# Side-chain replacements in a minibinder against a peroxiredoxin family protein

The starting design is a 73-residue minibinder that lays its first helix across a largely helical face of a peroxiredoxin family protein from *Sulfobacillus thermosulfidooxidans*, while its third helix meets the edge of the site. Every structure and binding outcome here is computed; none comes from measurement.

Target sequence: MQKVAIIASGENIDSAYKVLNIANAAATMDVQVIVFCTFGGLQMLFKDPQYPMIPLLEPFQDRLKDIPTVKELRESAMEMGVTFIACQMTMDLMGISADDLVDGITTAGATAFMEEALDADSTITF

Starting design: SNSEGGKKRYEKLALKSNIFLAELDILFLIEEKKFKEAEEEYKKLMKKIDDEELKEKTEDFWKIAQEIIKKMN

Co-folded model of the target and the binder:
Amino acid sequence: MQKVAIIASGENIDSAYKVLNIANAAATMDVQVIVFCTFGGLQMLFKDPQYPMIPLLEPFQDRLKDIPTVKELRESAMEMGVTFIACQMTMDLMGISADDLVDGITTAGATAFMEEALDADSTITF
Amino acid sequence: SNSEGGKKRYEKLALKSNIFLAELDILFLIEEKKFKEAEEEYKKLMKKIDDEELKEKTEDFWKIAQEIIKKMN
């Protein structure tokens, strides 16, 4: 079975969409997917993910109503078995508890992620 | 294999999500002033869309993008 490791660190909605679309696509191919969410990347793991409007998308606000939400894409990925790891350092730094996140999220550090990533066929960062 | 429910959920989401990602790529190309590449990506995107409502919305996206290009020139 092939394995993809993803580091998600971007705070903007475009980073979240890229991570989640790639994770979903890989999962439909029966590829094992592990996503390490650190800093801004942790936002997609909240029960109700919130993203600020980025200037590039201001002229296109109405289109955001017509596309899948980050929450919908995350739920789809989790149903397909994508593993999400919340960075423990980020949670400690920002005062985030496991109760702030959706159920089924592993909290771990970079060492635990690297144990999974070292034998991945691909590693991708966003 | 993964949950059949998750695959069905993403199947419903995939077209709209892929269109949005392509539109983001087009916007980043425009921001970099790579206008020819942006138009090429738009044409490739339009070839993949067979739903008439989504085509119209993507054409509307491109009209707005072209106005942005005009303002950058």
């Amino acid at each position: 079975m092939q394995k993809v490791a993803i580091i998600a660190s971007g705070e903007n909605i475009d980073s979240a969409y890229k991570v989640l679309n790639i994770a979903n696509a890989a999962a439909t191919m029966d590829v094992q997917v592990i996503v390490f969410c650190t800093f801004g990347g942790l936002q997609m793991l909240f029960k109700d993910p919130q993203y600020p409007m980025i200037p590039l998308l201001e002229p296109f606000q109405d289109r955001l109503k017509d596309i899948p939400t980050v929450k919908e894409l995350r739920e789809s990925a989790m149903e397909m078995g994508v593993t999400f790891i919340a960075c423990q350092m980020t949670m400690d730094l920002m005062g985030i508890s496991a109760d702030d996140l959706v159920d089924g999220i592993t909290t771990a550090g970079a060492t635990a992620f690297m144990e999974e990533a070292l034998d991945a066929d691909s590693t991708i960062t966003f | 294999s993964n949950s059949e429910g998750g695959k069905k959920r993403y199947e419903k989401l995939a077209l709209k999500s892929n269109i949005f990602l392509a539109e983001l790529d087009i916007l980043f190309l425009i921001e970099e002033k790579k206008f020819k590449e942006a138009e090429e990506e738009y044409k490739k995107l339009m070839k993949k869309i067979d739903d008439e409502e989504l085509k119209e919305k993507t054409e509307d996206f491109w009209k707005i993008a072209q106005e942005i290009i005009k303002k950058m020139n």

The binder's first helix runs from the target's Glu79 and Met80, past Leu73 and Tyr17, to Leu56. Its third helix lies against the target's Phe60 and Arg63. Each variant is compared with the working design, the best so far.

## Tyrosine 10 to lysine and phenylalanine 20 to leucine

The binder's Tyr10 packs against the target's Asn24, Thr28, Leu73 and Met80, and its Phe20 against Tyr17, Leu57, Leu64 and Ile67. The variant is predicted to lose much of its affinity and is set aside. No reliable bound arrangement emerges. Removing two aromatic rings probably strips away important packing, though their shares cannot be separated.

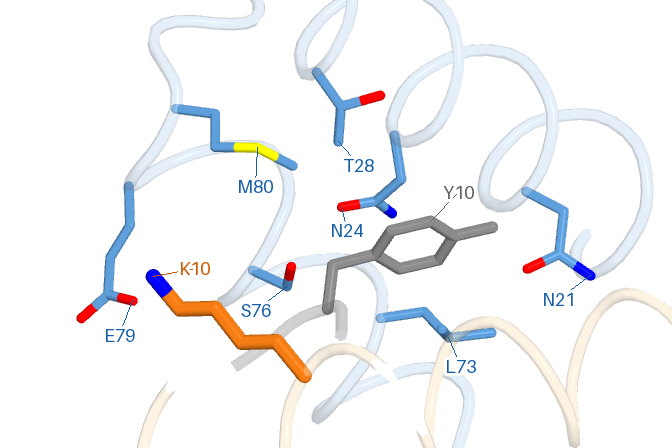
Tyrosine 10 to lysine, overlaid on the earlier pose near Thr28, Leu73 and Met80, with the old side chain gray, the new one orange and target residues blue. In every panel, a dashed line is a polar contact in that particular model; the text follows the consensus of the predictions, so the two can differ.

## Glycine 5 to lysine and aspartate 60 to glutamate

The binder's Gly5 only grazes the target's Glu79, and its Asp60 makes no lasting contact. All told, the variant binds more strongly in the model and becomes the working design. Lys5 lies against Glu79, while Glu60 stays clear of the target. The new contact, or the greater helix propensity of both residues, might help, but neither replacement is isolated.

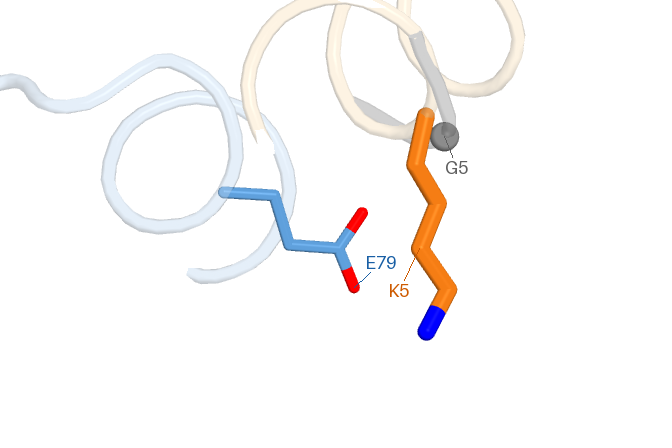
Glycine 5 to lysine, beside the target's Glu79.

## Lysine 16 to tyrosine

The binder's Lys16 rests on the target's Pro68. Tyrosine here is predicted to be unfavorable, and lysine stays. The ring also rests on Pro68, so the contacts do not explain the loss. A positive charge may suit the neighborhood of the target's Asp66.

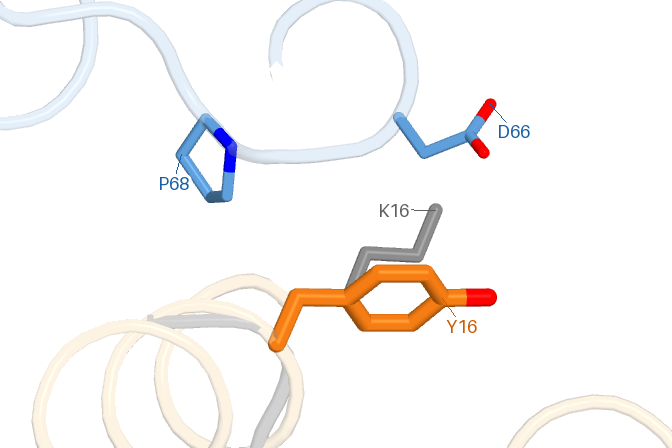
Lysine 16 to tyrosine, with the target's Asp66 and Pro68.

## Glutamate 31 to aspartate

The binder's Glu31 leans on the target's Leu56. The computed verdict is neutral, and glutamate is retained. The shorter aspartate scarcely reaches Leu56, suggesting that this peripheral contact contributes little.

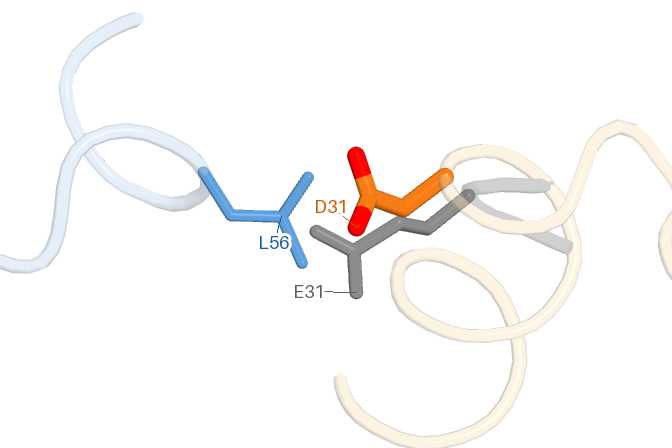
Glutamate 31 to aspartate, next to the target's Leu56.

## Tyrosine 10 to aspartate

In the working design, Tyr10 hydrogen-bonds to the target's Asn21 and packs against Asn24, Thr28, Leu73 and Met80. This variant is expected to lose a great deal of affinity and is dropped. Asp10 holds no stable contact. The binder's Asp25 gains a salt bridge to the target's Lys18, but its Lys5, Lys7 and Arg9 all lose contacts. A short, charged side chain probably cannot cover the partly nonpolar patch beneath the ring.

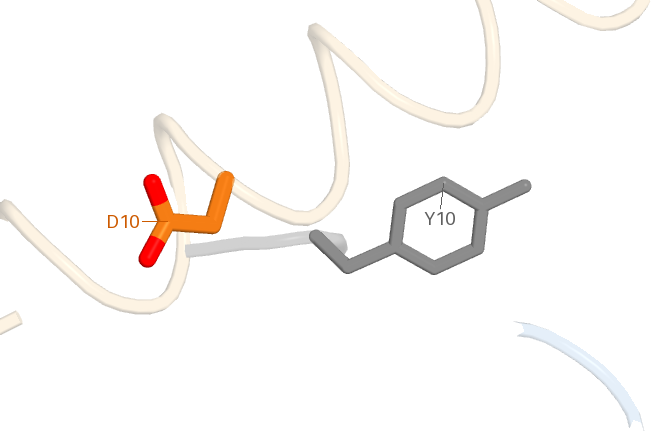
Tyrosine 10 to aspartate, with the earlier binder overlaid on the new pose.

## Serine 3 to tyrosine

The binder's Ser3 makes a backbone-to-backbone hydrogen bond with the target's Glu79. Overall, the tyrosine variant is predicted to bind more tightly, and it becomes the working design. Tyr3 keeps that bond, packs against Ala27 and Met80, and hydrogen-bonds to the backbone of Ala27 and Thr28. A ring with a polar tip appears to suit this spot, outweighing a lost salt bridge between the binder's Lys7 and the target's Asp30.

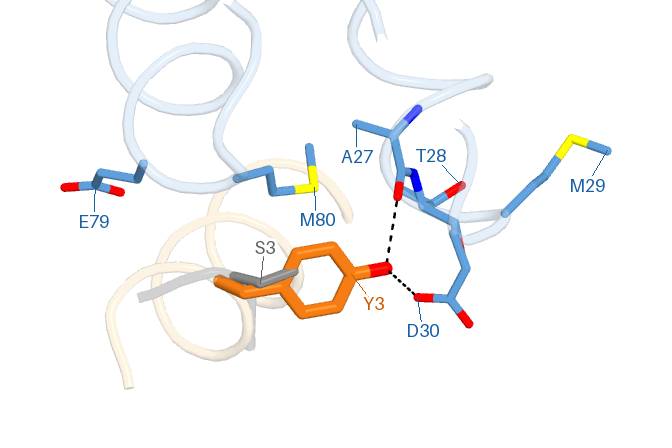
Serine 3 to tyrosine, among the target's Ala27, Thr28, Glu79 and Met80.

## Leucine 27 to threonine

The binder's Leu27 touches the target's Leu56 and Phe60. The replacement has essentially no predicted effect and is not adopted. Thr27 keeps only Leu56, while the binder's Ser17 switches its hydrogen bond from the target's Asn21 to Tyr17 and its Ile64 picks up Pro59. Such small adjustments may offset the smaller side chain.

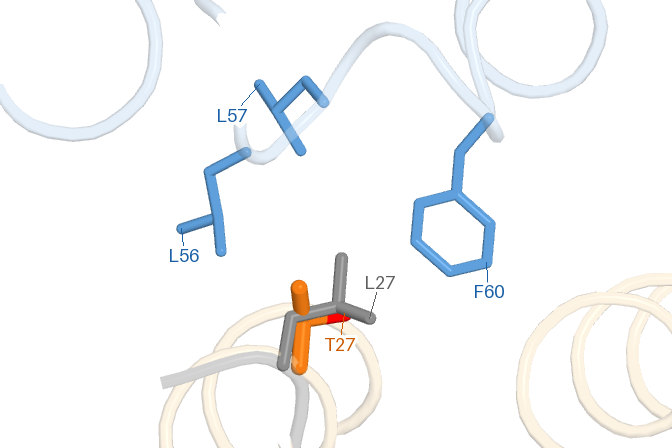
Leucine 27 to threonine, near the target's Leu56, Leu57 and Phe60.

## Arginine 9 to glycine and lysine 16 to glutamine

The binder's Arg9 lies against the target's Ser76 and forms a salt bridge with Glu79, while its Lys16 rests on Pro68. The modelled result is a loss, so both original residues stay. Gly9 makes no lasting contact, Gln16 still meets Pro68, and the binder's Ser17 loses its bond to the target's Asn21. The missing salt bridge, glycine's flexibility or the loss of charge at position 16 could each contribute.

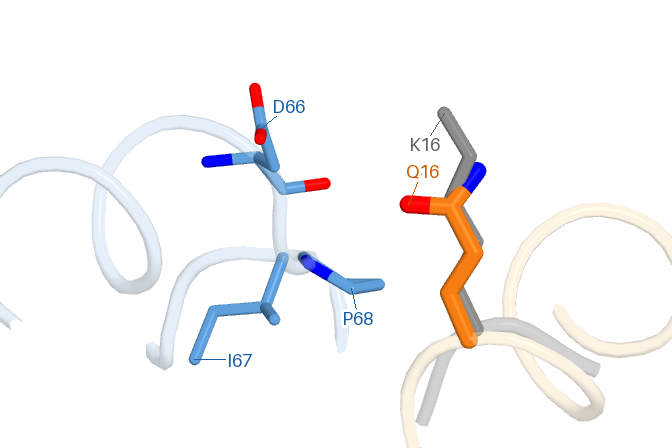
Lysine 16 to glutamine, with the target's Asp66, Ile67 and Pro68.

## Tyrosine 3 to serine and lysine 57 to alanine

The binder's Tyr3 engages the target's Ala27, Thr28, Glu79 and Met80, and its Lys57 forms a salt bridge with Asp66. The variant is predicted to lose affinity heavily and is discarded. Ser3 has no stable contact, and Ala57 makes a backbone hydrogen bond to the target's Arg63. The binder's Lys7 regains its bridge to Asp30. Undoing the earlier tyrosine gain probably explains part of the loss, though alanine may add to it.

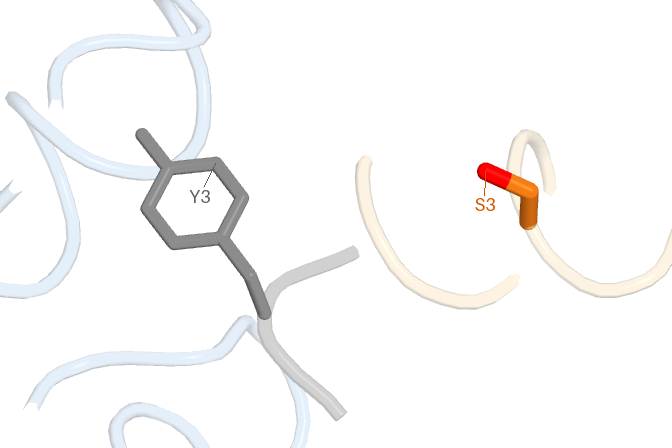
Tyrosine 3 to serine, with the earlier binder overlaid on the new pose.

## Lysine 57 to serine

The binder's Lys57 packs against the target's Asp66 and pairs with its charge. On balance, the serine variant binds no differently in the model, and the working design stands. Ser57 hydrogen-bonds to the target's Arg63 through both backbone and side chain, apparently an even exchange for the salt bridge.

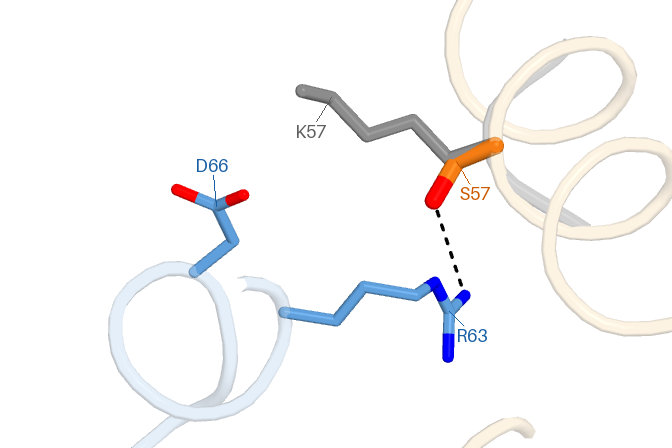
Lysine 57 to serine, with the target's Arg63 and Asp66.

## Serine 17 to threonine and lysine 57 to serine

The binder's Ser17 hydrogen-bonds to the target's Asn21, and its Lys57 pairs with Asp66. Together the replacements are predicted to be favorable, and both enter the working design. Thr17 trades the hydrogen bond for packing against Asn21 and Leu73, while Ser57 again bonds to Arg63. Because Ser57 alone is neutral, the gain likely comes from threonine's added methyl group, at least in this pairing.

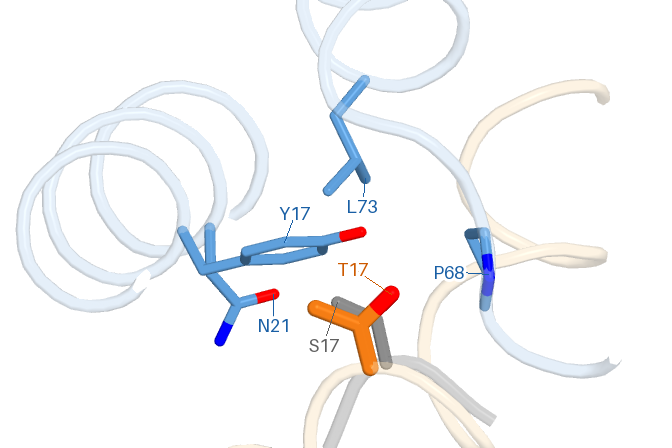
Serine 17 to threonine, among the target's Tyr17, Asn21, Pro68 and Leu73.

## Leucine 13 to methionine

The binder's Leu13 sits against the target's Pro68, Glu72 and Leu73. The prediction comes out about even, so leucine stays. Met13 reaches the same residues, although the binder's Thr17 loses touch with Leu73. Either nonpolar side chain seems to fill this space adequately.

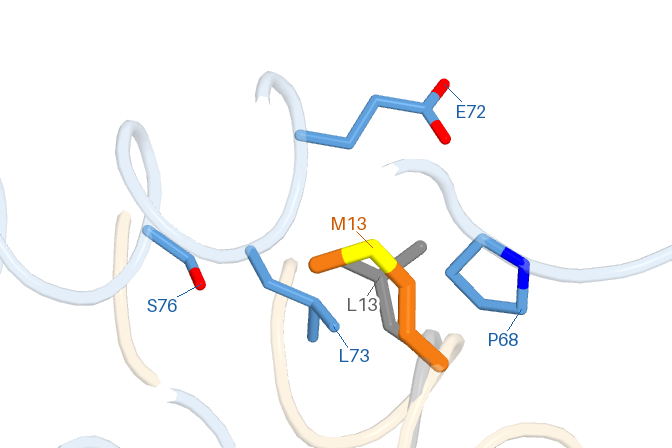
Leucine 13 to methionine, against the target's Pro68, Glu72 and Leu73.

## Lysine 5 to asparagine

The binder's Lys5 now both packs against the target's Glu79 and forms a salt bridge with it. The variant is expected to keep roughly the same affinity and is not taken up. Asn5 only brushes Glu79. The bridge thus looks dispensable, perhaps because the binder's Arg9 already pairs with that glutamate.

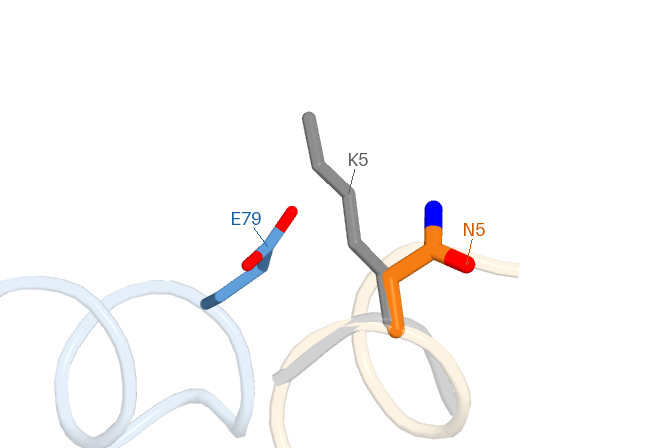
Lysine 5 to asparagine, beside the target's Glu79.

## Glycine 6 to leucine and asparagine 18 to threonine

The binder's Gly6 skims the target's Ser76, Glu79 and Met80, and its Asn18 hydrogen-bonds to Asn21. All told, the variant is predicted to bind far more weakly and is dropped. Leu6 presses on Glu79 and Met80, and Thr18 hardly reaches Asn21. The binder's Tyr3 shifts toward the target's Asp30, losing Glu79 and Met80. Leucine may crowd the start of the helix out of place, but the lost bond at position 18 could also matter.

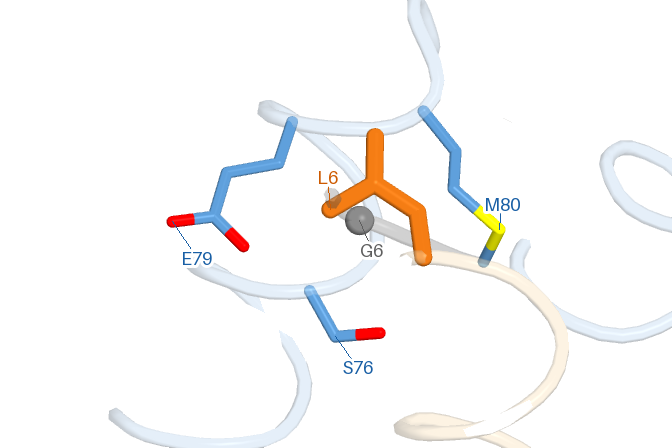
Glycine 6 to leucine, facing the target's Ser76, Glu79 and Met80.

## Lysine 7 to asparagine and arginine 9 to histidine

The binder's Lys7 packs against the target's Thr28 and Met80, while its Arg9 meets Ser76 and pairs with Glu79. The combination is computed to be strongly unfavorable and is not kept. Asn7 retains only Thr28, and His9 just grazes Ser76. The binder's Tyr3 again slips from Glu79 and Met80 toward Asp30. The long, basic side chains may together hold this end of the helix in position.

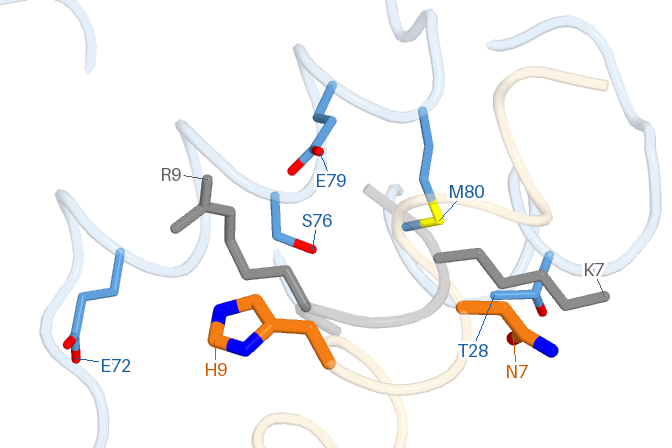
Lysine 7 to asparagine and arginine 9 to histidine, near the target's Thr28, Ser76, Glu79 and Met80.

## Phenylalanine 20 to valine

The binder's Phe20 nestles among the target's Tyr17, Leu57, Leu64 and Ile67. The predicted verdict is a loss, and phenylalanine stays. Val20 reaches only Ile67, so it is probably too small for this hydrophobic hollow.

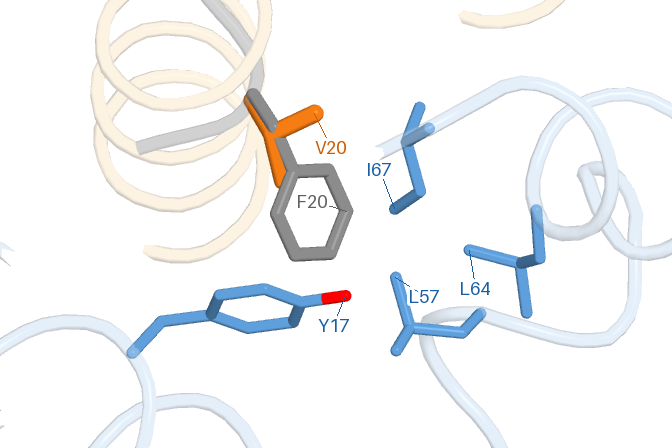
Phenylalanine 20 to valine, among the target's Tyr17, Leu57, Leu64 and Ile67.

## Glutamate 23 to tryptophan and alanine 65 to lysine

The binder's Glu23 forms a salt bridge with the target's Arg63, and its Ala65 lightly touches Phe60. The variant is expected to lose much of its affinity and is set aside. Trp23 and Lys65 both pack against Phe60, which the binder's Ile64 no longer contacts. The binder's Thr58 gains a hydrogen bond to Arg63, but Ser57 loses one. Crowding and the missing salt bridge are both plausible causes.

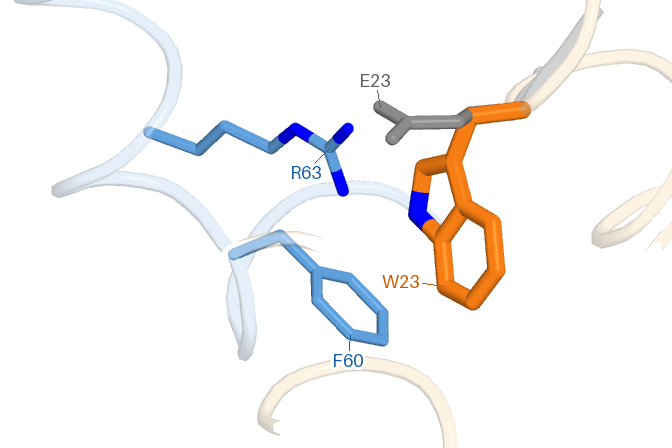
Glutamate 23 to tryptophan, with the target's Phe60 and Arg63.

## The final design and what the target favors

The best design carries serine 3 to tyrosine, glycine 5 to lysine, serine 17 to threonine, lysine 57 to serine and aspartate 60 to glutamate. Its interface is confidently modelled, and it is predicted to bind far better than the starting design.

Final design: SNYEKGKKRYEKLALKTNIFLAELDILFLIEEKKFKEAEEEYKKLMKKIDDEELKESTEEFWKIAQEIIKKMN

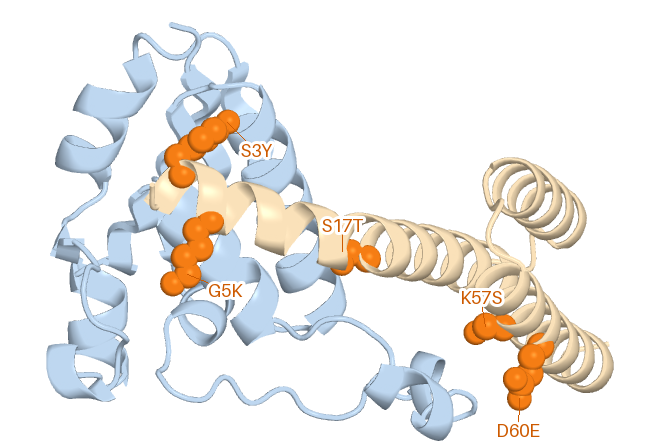
The final complex, with the target pale blue, the binder pale orange and side chains that differ from the start as orange spheres.

The predictions favor a binder anchored by aromatic rings along its first helix: Tyr3 at the target's Ala27 and Met80, Tyr10 across Asn24, Thr28, Leu73 and Met80, and Phe20 in the hollow beside Leu57 and Ile67. They also favor threonine at binder position 17, tested alongside Ser57, and lysine over tyrosine at 16. Binder positions 5, 13, 27, 31 and 57 each tolerate the alternative tried alone.

The clearest things to avoid are a small, charged residue at binder position 10 and a small side chain at 20. On the less certain evidence of paired replacements, the predictions also favor keeping long, basic residues at 7 and 9, glycine at 6, asparagine at 18 and an acidic residue at 23 facing the target's Arg63, without added bulk around the target's Phe60.